The target is phenylpyruvate tautomerase PptA (4-oxalocrotonate tautomerase family) from Spirochaetales.

Target sequence: MPLVKISVRDSWTSERIKELNKVVHEGLVSALKIEDRDFFHRVYKFSKEDFVFPDFKSENFMIIELHLFPGRTDEQKEAVYREICQNVGKLGVAPADIFIQIIEQPDINWGIGGKARK

Starting minibinder sequence: SEEEEERYKAAVRAAWERVFKKAPPSEVPILRRIHELYMAGRLEEARRVLKASRGKLSENRVEFAQSFL

Predicted structure:
């Protein structure tokens, strides 16, 4: 059950954001075999002054933080990076502009409905 | 689709152009060689050039080139 946070520049329109959420999710479904309904995304839009990155990044630069359950293999994580980059690339975003961070938490750190995940 | 592929190719060209304009002159020939190999689909050769050139490139340019390979 991934929790997804995507940080982009405020030049991204609502329409582009809908496409972005869709293609990122499709990459997660493909790479991790999650169910299609496991779709928990938050998108943060930053002004130019509030989103600082190196000069070789463009206005399409994005950070994608993926909070995952434990137990994913290195191969699954590498597939996540590939599938998301490929899918987001179809929106006209170069690989250099896509920065993905995976954050794994042990089962006890996931609380849903007042209960810890087993 | 054909439109999606063209958008991706344009983004790749623009990304490399930005780097060529901003990189130190000493790094530009190395980066152009990697770009040419990448565009020709010769990825293993591009990876070898990048690995061999790591001490001659800033970490930002290494990270940039690595993102394509």
């Amino acid at each position: 059950m991934p929790l997804v946070k995507i940080s982009v520049r405020d030049s991204w329109t609502s329409e582009r954001i809908k496409e972005l959420n869709k293609v990122v999710h499709e990459g997660l479904v493909s790479a991790l075999k999650i169910e299609d309904r496991d779709f928990f995304h938050r998108v943060y839009k930053f002004s130019k002054e509030d989103f600082v990155f190196p000069d070789f990044k463009s206005e399409n630069f994005m950070i994608i933080e993926l909070h995952l359950f434990p137990g994913r293999t290195d191969e699954q994580k590498e597939a996540v990076y590939r599938e998301i980059c490929q899918n987001v690339g179809k929106l006209g975003v170069a690989p250099a502009d896509i920065f993905i961070q995976i954050i794994e938490q042990p089962d006890i750190n996931w609380g849903i409905g007042g209960k810890a995940r087993k | 689709s054909e439109e999606e592929e063209e958008r991706y190719k344009a983004a790749v060209r623009a990304a490399w152009e930005r780097v060529f304009k901003k990189a130190p002159p000493s790094e530009v020939p190395i980066l152009r060689r990697i770009h040419e190999l990448y565009m020709a689909g010769r990825l293993e050769e591009a990876r070898r050039v990048l690995k061999a050139s790591r001490g001659k490139l800033s970490e930002n340019r290494v990270e940039f080139a690595q993102s394509f390979l």

All structures and effects on binding come from computed models of the complex, not from measurement.

## Round 1: R7→Q/R18→L/V19→K

The starting design, the first template, has no reliable placement on the target, so these three residues in its helix 1 have no assignable contacts. The substitutions are predicted to be damaging. The variant also lacks a defined binding mode, which leaves the cause unknown.

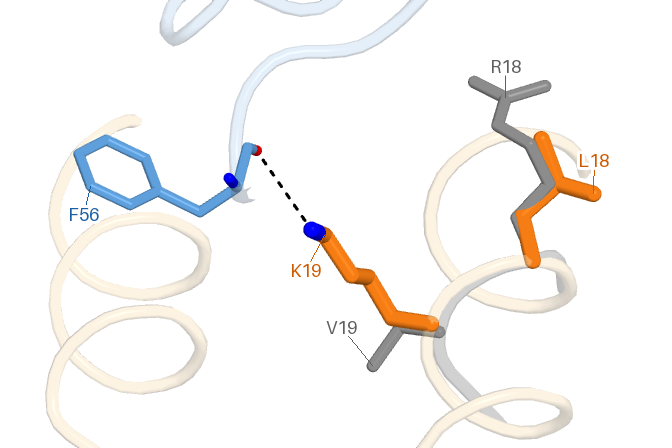
Binder R18→L and V19→K near target F56, with the old binder laid onto the new pose, old side chains gray, new ones orange and target residues blue. In every panel, a dashed line is a polar contact in that particular model; some don't hold up in repeat predictions, and the text doesn't count them.

## Round 2: N60→G/E63→D

This round removes an amide side chain and shortens an acidic one in binder helix 4, neither with a known partner. The pair is predicted to be tolerated but brings no gain, and is not kept. The binder's position remains uncertain.

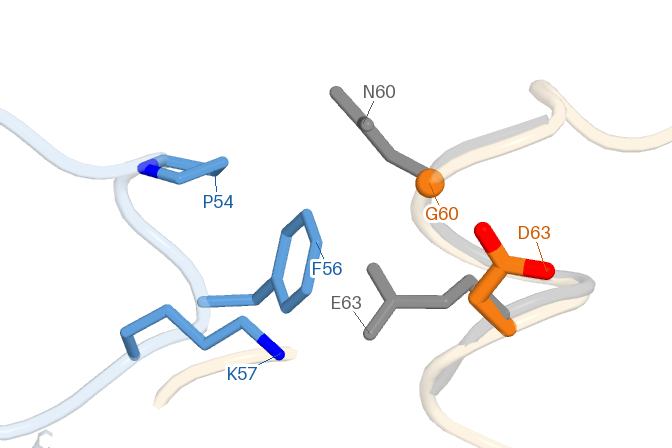
Binder E63→D and N60→G beside target P54, F56 and K57.

## Round 3: F64→L

A smaller aliphatic side chain replaces binder F64, an aromatic residue of helix 4 whose contacts are undefined. The modelled interface deteriorates, and phenylalanine stays. Without a dependable pose, the loss cannot be traced to an interaction.

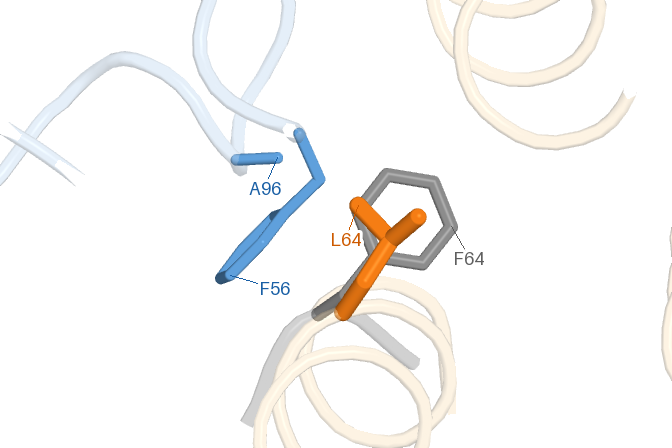
Binder F64→L with target F56 and A96.

## Round 4: R7→I/F64→L/F68→L

Branched hydrophobic residues replace a binder arginine and two phenylalanines, none with established contacts. The combination is predicted to be damaging and is dropped. No convincing placement emerges, although F64→L may contribute, given its effect alone.

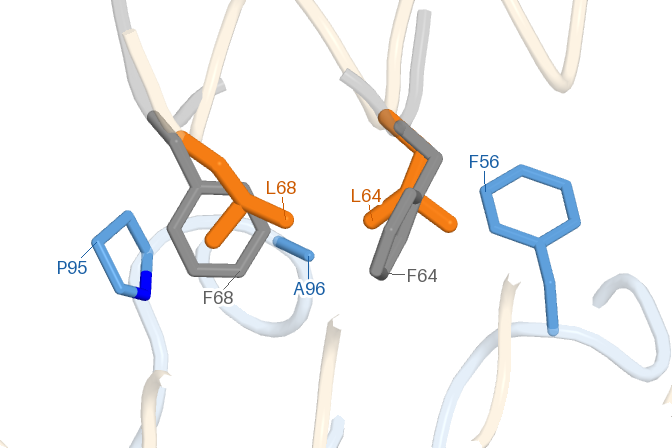
Binder F64→L and F68→L near target F56, P95 and A96.

## Round 5: E27→Q

Binder E27, in helix 2 and without an identifiable partner, loses its charge while keeping its size. The modelled interface is essentially unchanged, and the template stands. Neutralizing this residue does not settle the binder onto the target.

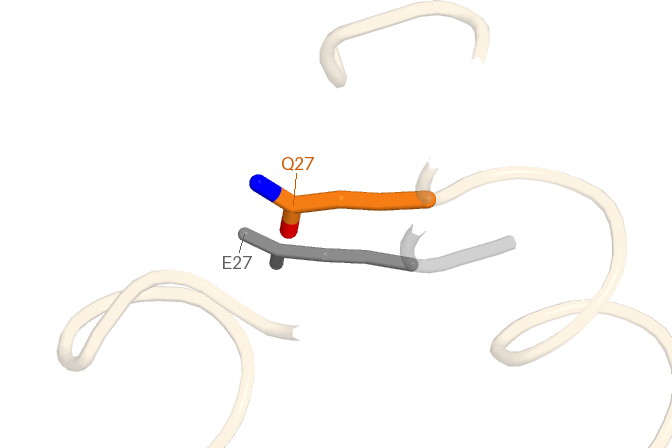
Binder E27→Q, with no target residue close enough to draw.

## Round 6: W16→Y

Tyrosine replaces the larger W16 in binder helix 1, where no target contact can be assigned. The substitution is predicted to be damaging and is discarded. Docking remains uncertain, so contacts offer no explanation.

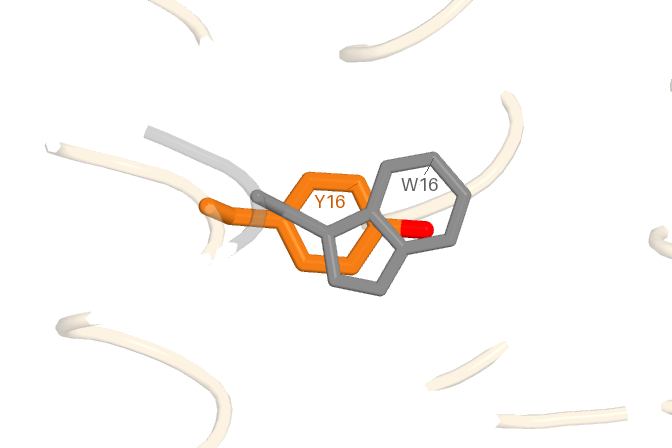
Binder W16→Y, with no target residue within drawing range.

## Round 7: R7→Y/N60→D

Binder R7 and N60, both without defined partners, become aromatic and acidic, respectively. The modelled interface deteriorates, leaving the starting design as the template. The variant has no trustworthy pose, and the two effects cannot be separated.

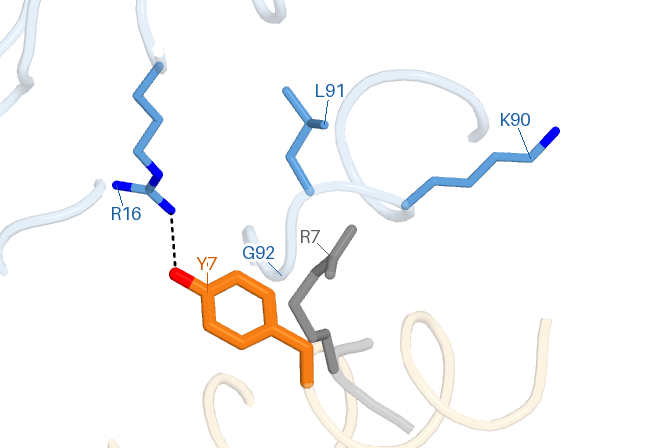
Binder R7→Y near target R16, K90, L91 and G92.

## Round 8: V19→A/V62→L/E63→D

One binder valine shrinks in helix 1, another grows in helix 4, and the adjacent glutamate shortens; none has assignable contacts beforehand. The set is predicted to be advantageous and becomes the template.

The binder now adopts a defined pose. Its D63 grazes target F56, while its A19 and L62 make no consistent contact. Because E63→D brings no gain alongside N60→G in round 2, the valine replacements may matter, perhaps by changing how the helices fit together, but neither is tested alone.

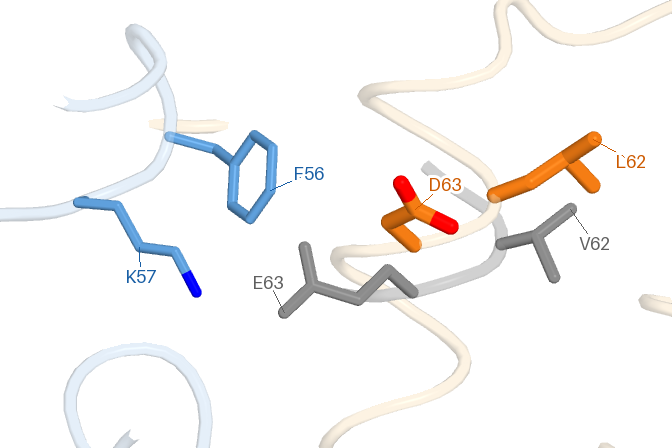
Binder E63→D and V62→L beside target F56 and K57.

## Round 9: E59→Y/R61→S

In binder helix 4, E59 has no persistent partner, whereas R61 forms a salt bridge with target D55. With both replaced, the modelled interface improves, and the pair is carried forward.

Binder Y59 makes no stable contact, and S61 only brushes target F56. The gains lie elsewhere: binder A19 and K22 now rest against target F56, and binder D63 forms a salt bridge with target K57. Removing the long arginine may let the binder settle around this target loop, more than repaying the lost ion pair.

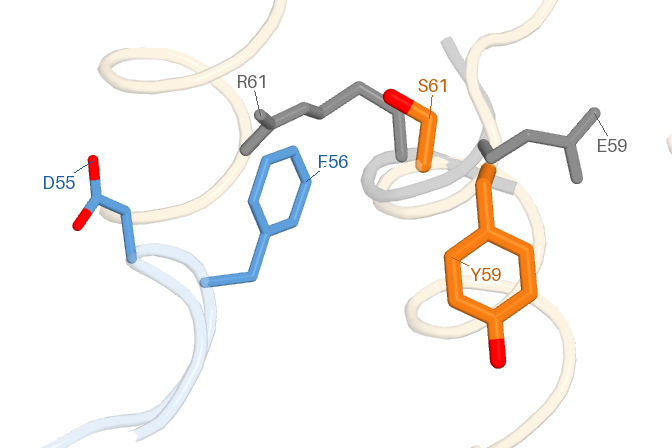
Binder R61→S and E59→Y with target D55 and F56.

## Round 10: D63→L/F64→L

Leucines replace binder D63, which pairs with target K57, and binder F64, which lies against target F56 and A96. The change is predicted to be severely damaging and is rejected.

The binder no longer has a reliable pose. Leucine can supply neither a negative charge for the lysine nor a broad aromatic face, so two neighbouring anchors are probably weakened at once.

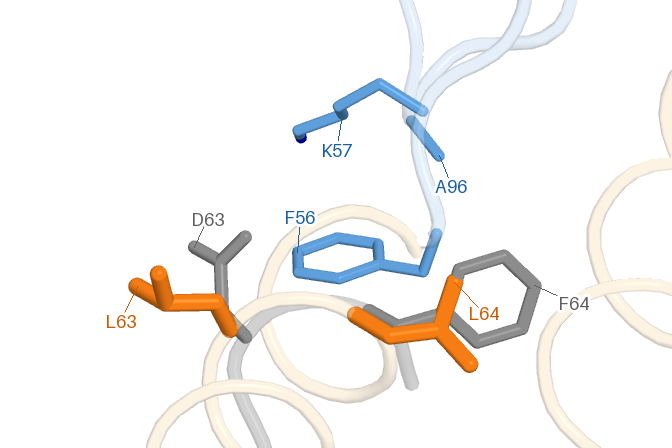
Binder F64→L and D63→L near target F56, K57 and A96.

## Round 11: K22→I/F68→L

Binder K22 lies along target D55 and F56, while binder F68 covers target P95 and A96. When both become aliphatic, the modelled interface deteriorates, and the template is retained.

Binder I22 keeps both partners, but L68 reaches only target P95, and binder F64 also loses target A96. Thinner packing at A96, or a nonpolar residue beside the charged D55, could account for the decline.

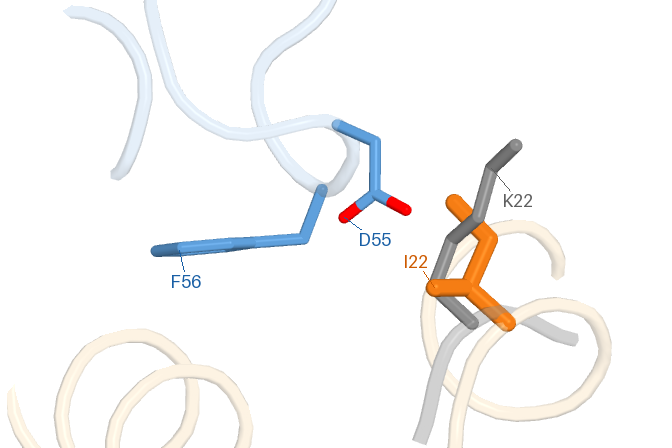
Binder K22→I beside target D55 and F56.

## Round 12: K22→H

Histidine alone replaces binder K22, the helix 1 residue touching target D55 and F56. The substitution is predicted to be advantageous and enters the template.

Binder H22 preserves both contacts and adds a hydrogen bond to target D55, against which binder R18 now also packs. The imidazole ring plausibly suits this site because it offers a polar group to the aspartate and a flat surface to the phenylalanine.

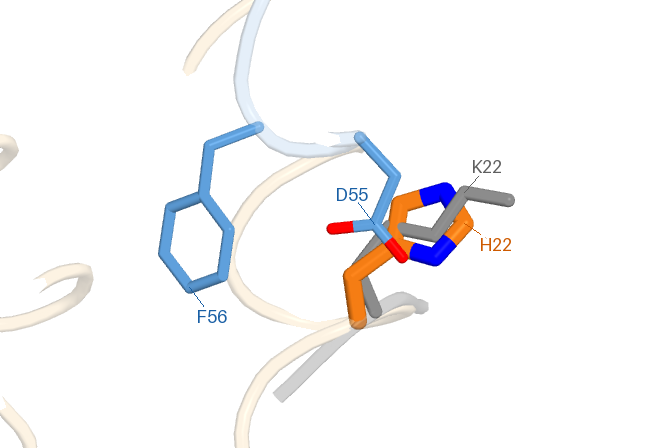
Binder K22→H beside target D55 and F56.

## Round 13: E4→L/H22→E/N60→W

All three binder positions touch the target: E4 meets K90, H22 engages D55 and F56, and N60 sits against P54 and F56. The modelled interface deteriorates sharply, and none of the substitutions is kept.

The defined binding mode disappears. Glutamate probably repels target D55, and tryptophan may be too bulky for the space beside the loop, although no single substitution can be blamed.

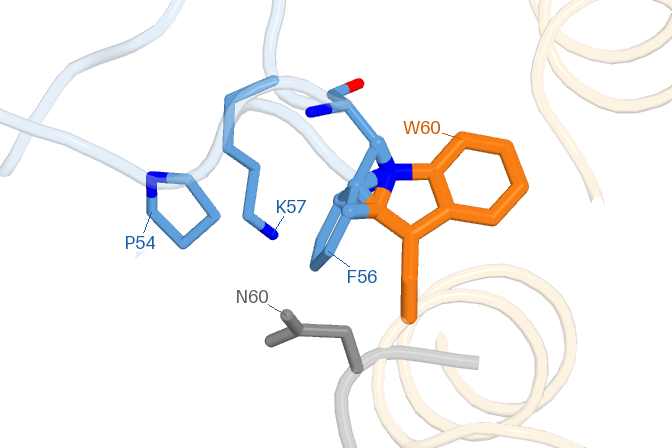
Binder N60→W with target P54, F56 and K57.

## Round 14: R13→A/A19→I/H22→Y

Within binder helix 1, R13 has no regular partner, A19 touches target F56, and H22 contacts F56 while hydrogen bonding to target D55. The substitutions are predicted to be damaging and are set aside.

Binder I19 still meets target F56, but Y22 loses both that contact and the hydrogen bond, retaining only packing against D55. The two larger side chains may fit less well around the same target ring.

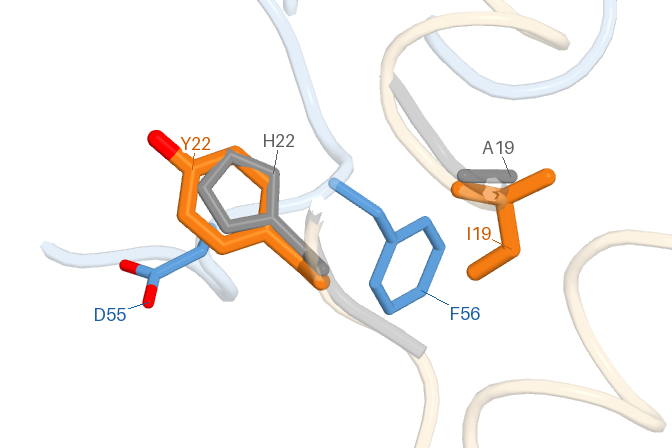
Binder H22→Y and A19→I near target D55 and F56.

## Round 15: E36→D/N60→G

Binder E36, in helix 2, makes no sustained contact, while N60 rests against target P54 and F56. The modelled interface deteriorates, so the template is unchanged.

Binder D36 remains unengaged, and G60 only skims target F56. Lost side-chain packing is the likelier cause, possibly compounded by glycine loosening the helix. The same glycine is tolerated in round 2, where there is no defined interface to disturb.

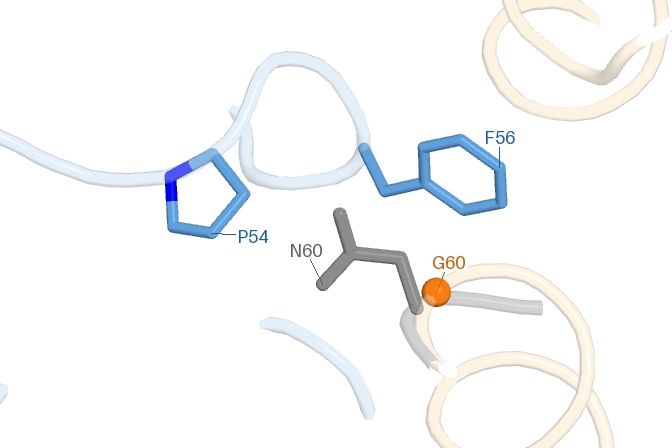
Binder N60→G beside target P54 and F56.

## Round 16: S58→N

Asparagine replaces binder S58, a loop residue with no lasting target contact. This is predicted to be damaging, and serine is retained. The new residue has no consistent partner either, so the contacts do not explain the result.

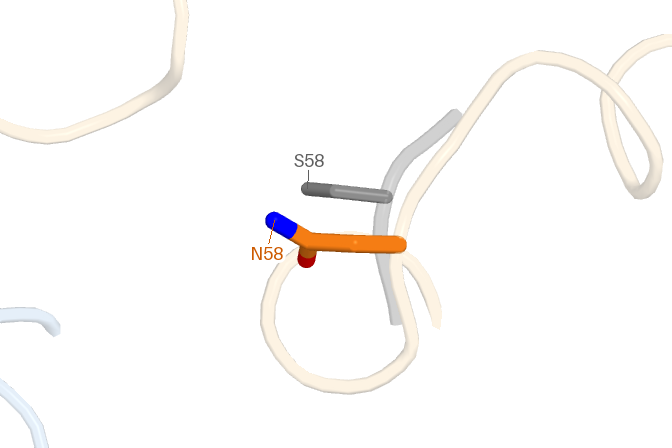
Binder S58→N, with no target residue near enough to show.

## Round 17: E36→D/F68→L

Two earlier substitutions are recombined, at binder E36, which lacks a stable partner, and F68, which spans target P95 and A96. The modelled interface improves, and the variant becomes the template.

The contacts do not account for the gain. Binder D36 remains unengaged, L68 keeps only target P95, R18 loses its packing against target D55 and F56, and H22 loses its hydrogen bond. The result does suggest that K22→I and N60→G drive the losses in rounds 11 and 15, although round 11 uses a different template.

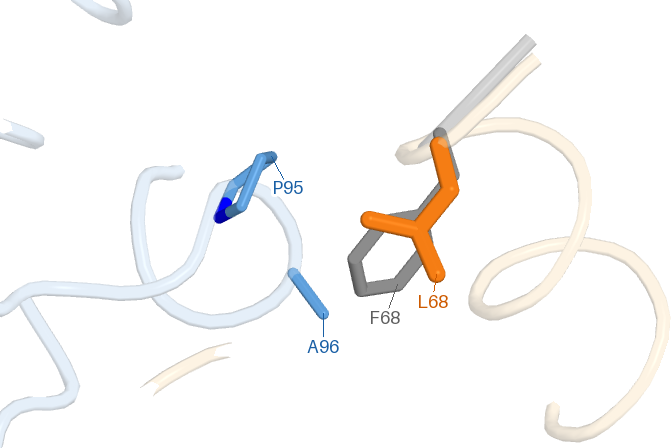
Binder F68→L with target P95 and A96.

## Round 18: N60→D/D63→E

Binder N60, now touching only target F56, gains a negative charge, and D63, paired with target K57, returns to the longer glutamate. The pair is predicted to be advantageous and is adopted.

Binder D60 keeps the packing and E63 the salt bridge. Binder R18 regains target D55 and F56, and binder A23 joins the contacts with F56. The longer acid may hold the lysine while letting helix 1 close in on the loop, and the added charge may complement that lysine, but neither effect is isolated.

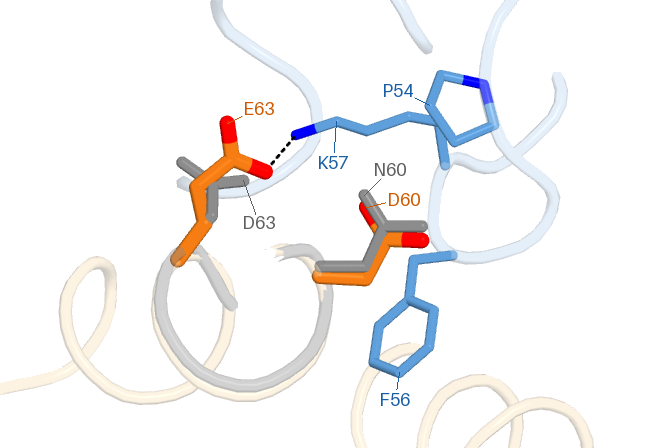
Binder N60→D and D63→E near target P54, F56 and K57.

## Final design

The round 18 variant is the best overall, with a confidently modelled interface that is greatly improved over the start. It carries V19→A/K22→H/E36→D/E59→Y/N60→D/R61→S/V62→L/F68→L.

Final sequence: SEEEEERYKAAVRAAWERAFKHAPPSEVPILRRIHDLYMAGRLEEARRVLKASRGKLSYDSLEFAQSLL

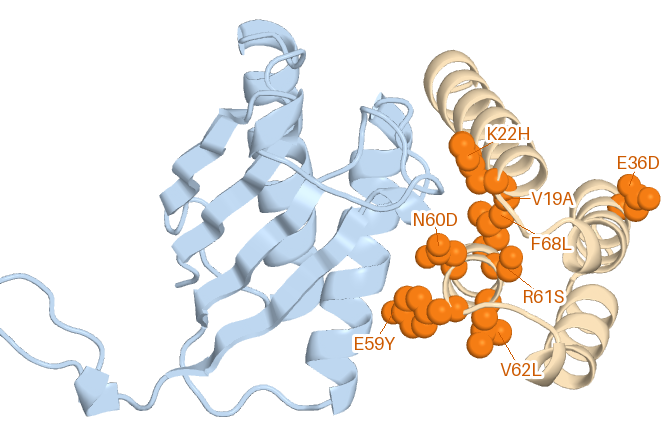
The whole final complex, with the target pale blue, the binder pale orange and side chains that differ from the start as orange spheres.

## What the predictions favor

The predictions favor a binder that surrounds target F56 and complements the charges flanking it, D55 and K57. Binder R18, A19, H22, A23, D60 and F64 all meet F56. The preferred combination has a small residue at 19, histidine at 22, a compact polar or acidic residue at 60, an acid at 63 for the salt bridge with target K57, and phenylalanine at 64. A salt bridge from binder position 61 appears dispensable.

A second patch, target G89 to A96, relies mainly on packing. Binder F64, S67 and L68 together cover target P95 and A96, with leucine apparently sufficient at 68. From binder helix 1, Y8 meets target G89 and P95, the small A11 lies against target G92, V93 and A94, and E4 touches target K90, whose backbone accepts a hydrogen bond from binder R7. These helix 1 preferences are less certain, since none is tested alone.

The models disfavor leucine at binder position 64, as well as tyrosine at 16 and asparagine at 58, which lie outside the final contacts. Combined substitutions also argue, less directly, against removing the acid at 63, placing glycine or tryptophan at 60, or putting glutamate, isoleucine or tyrosine at 22.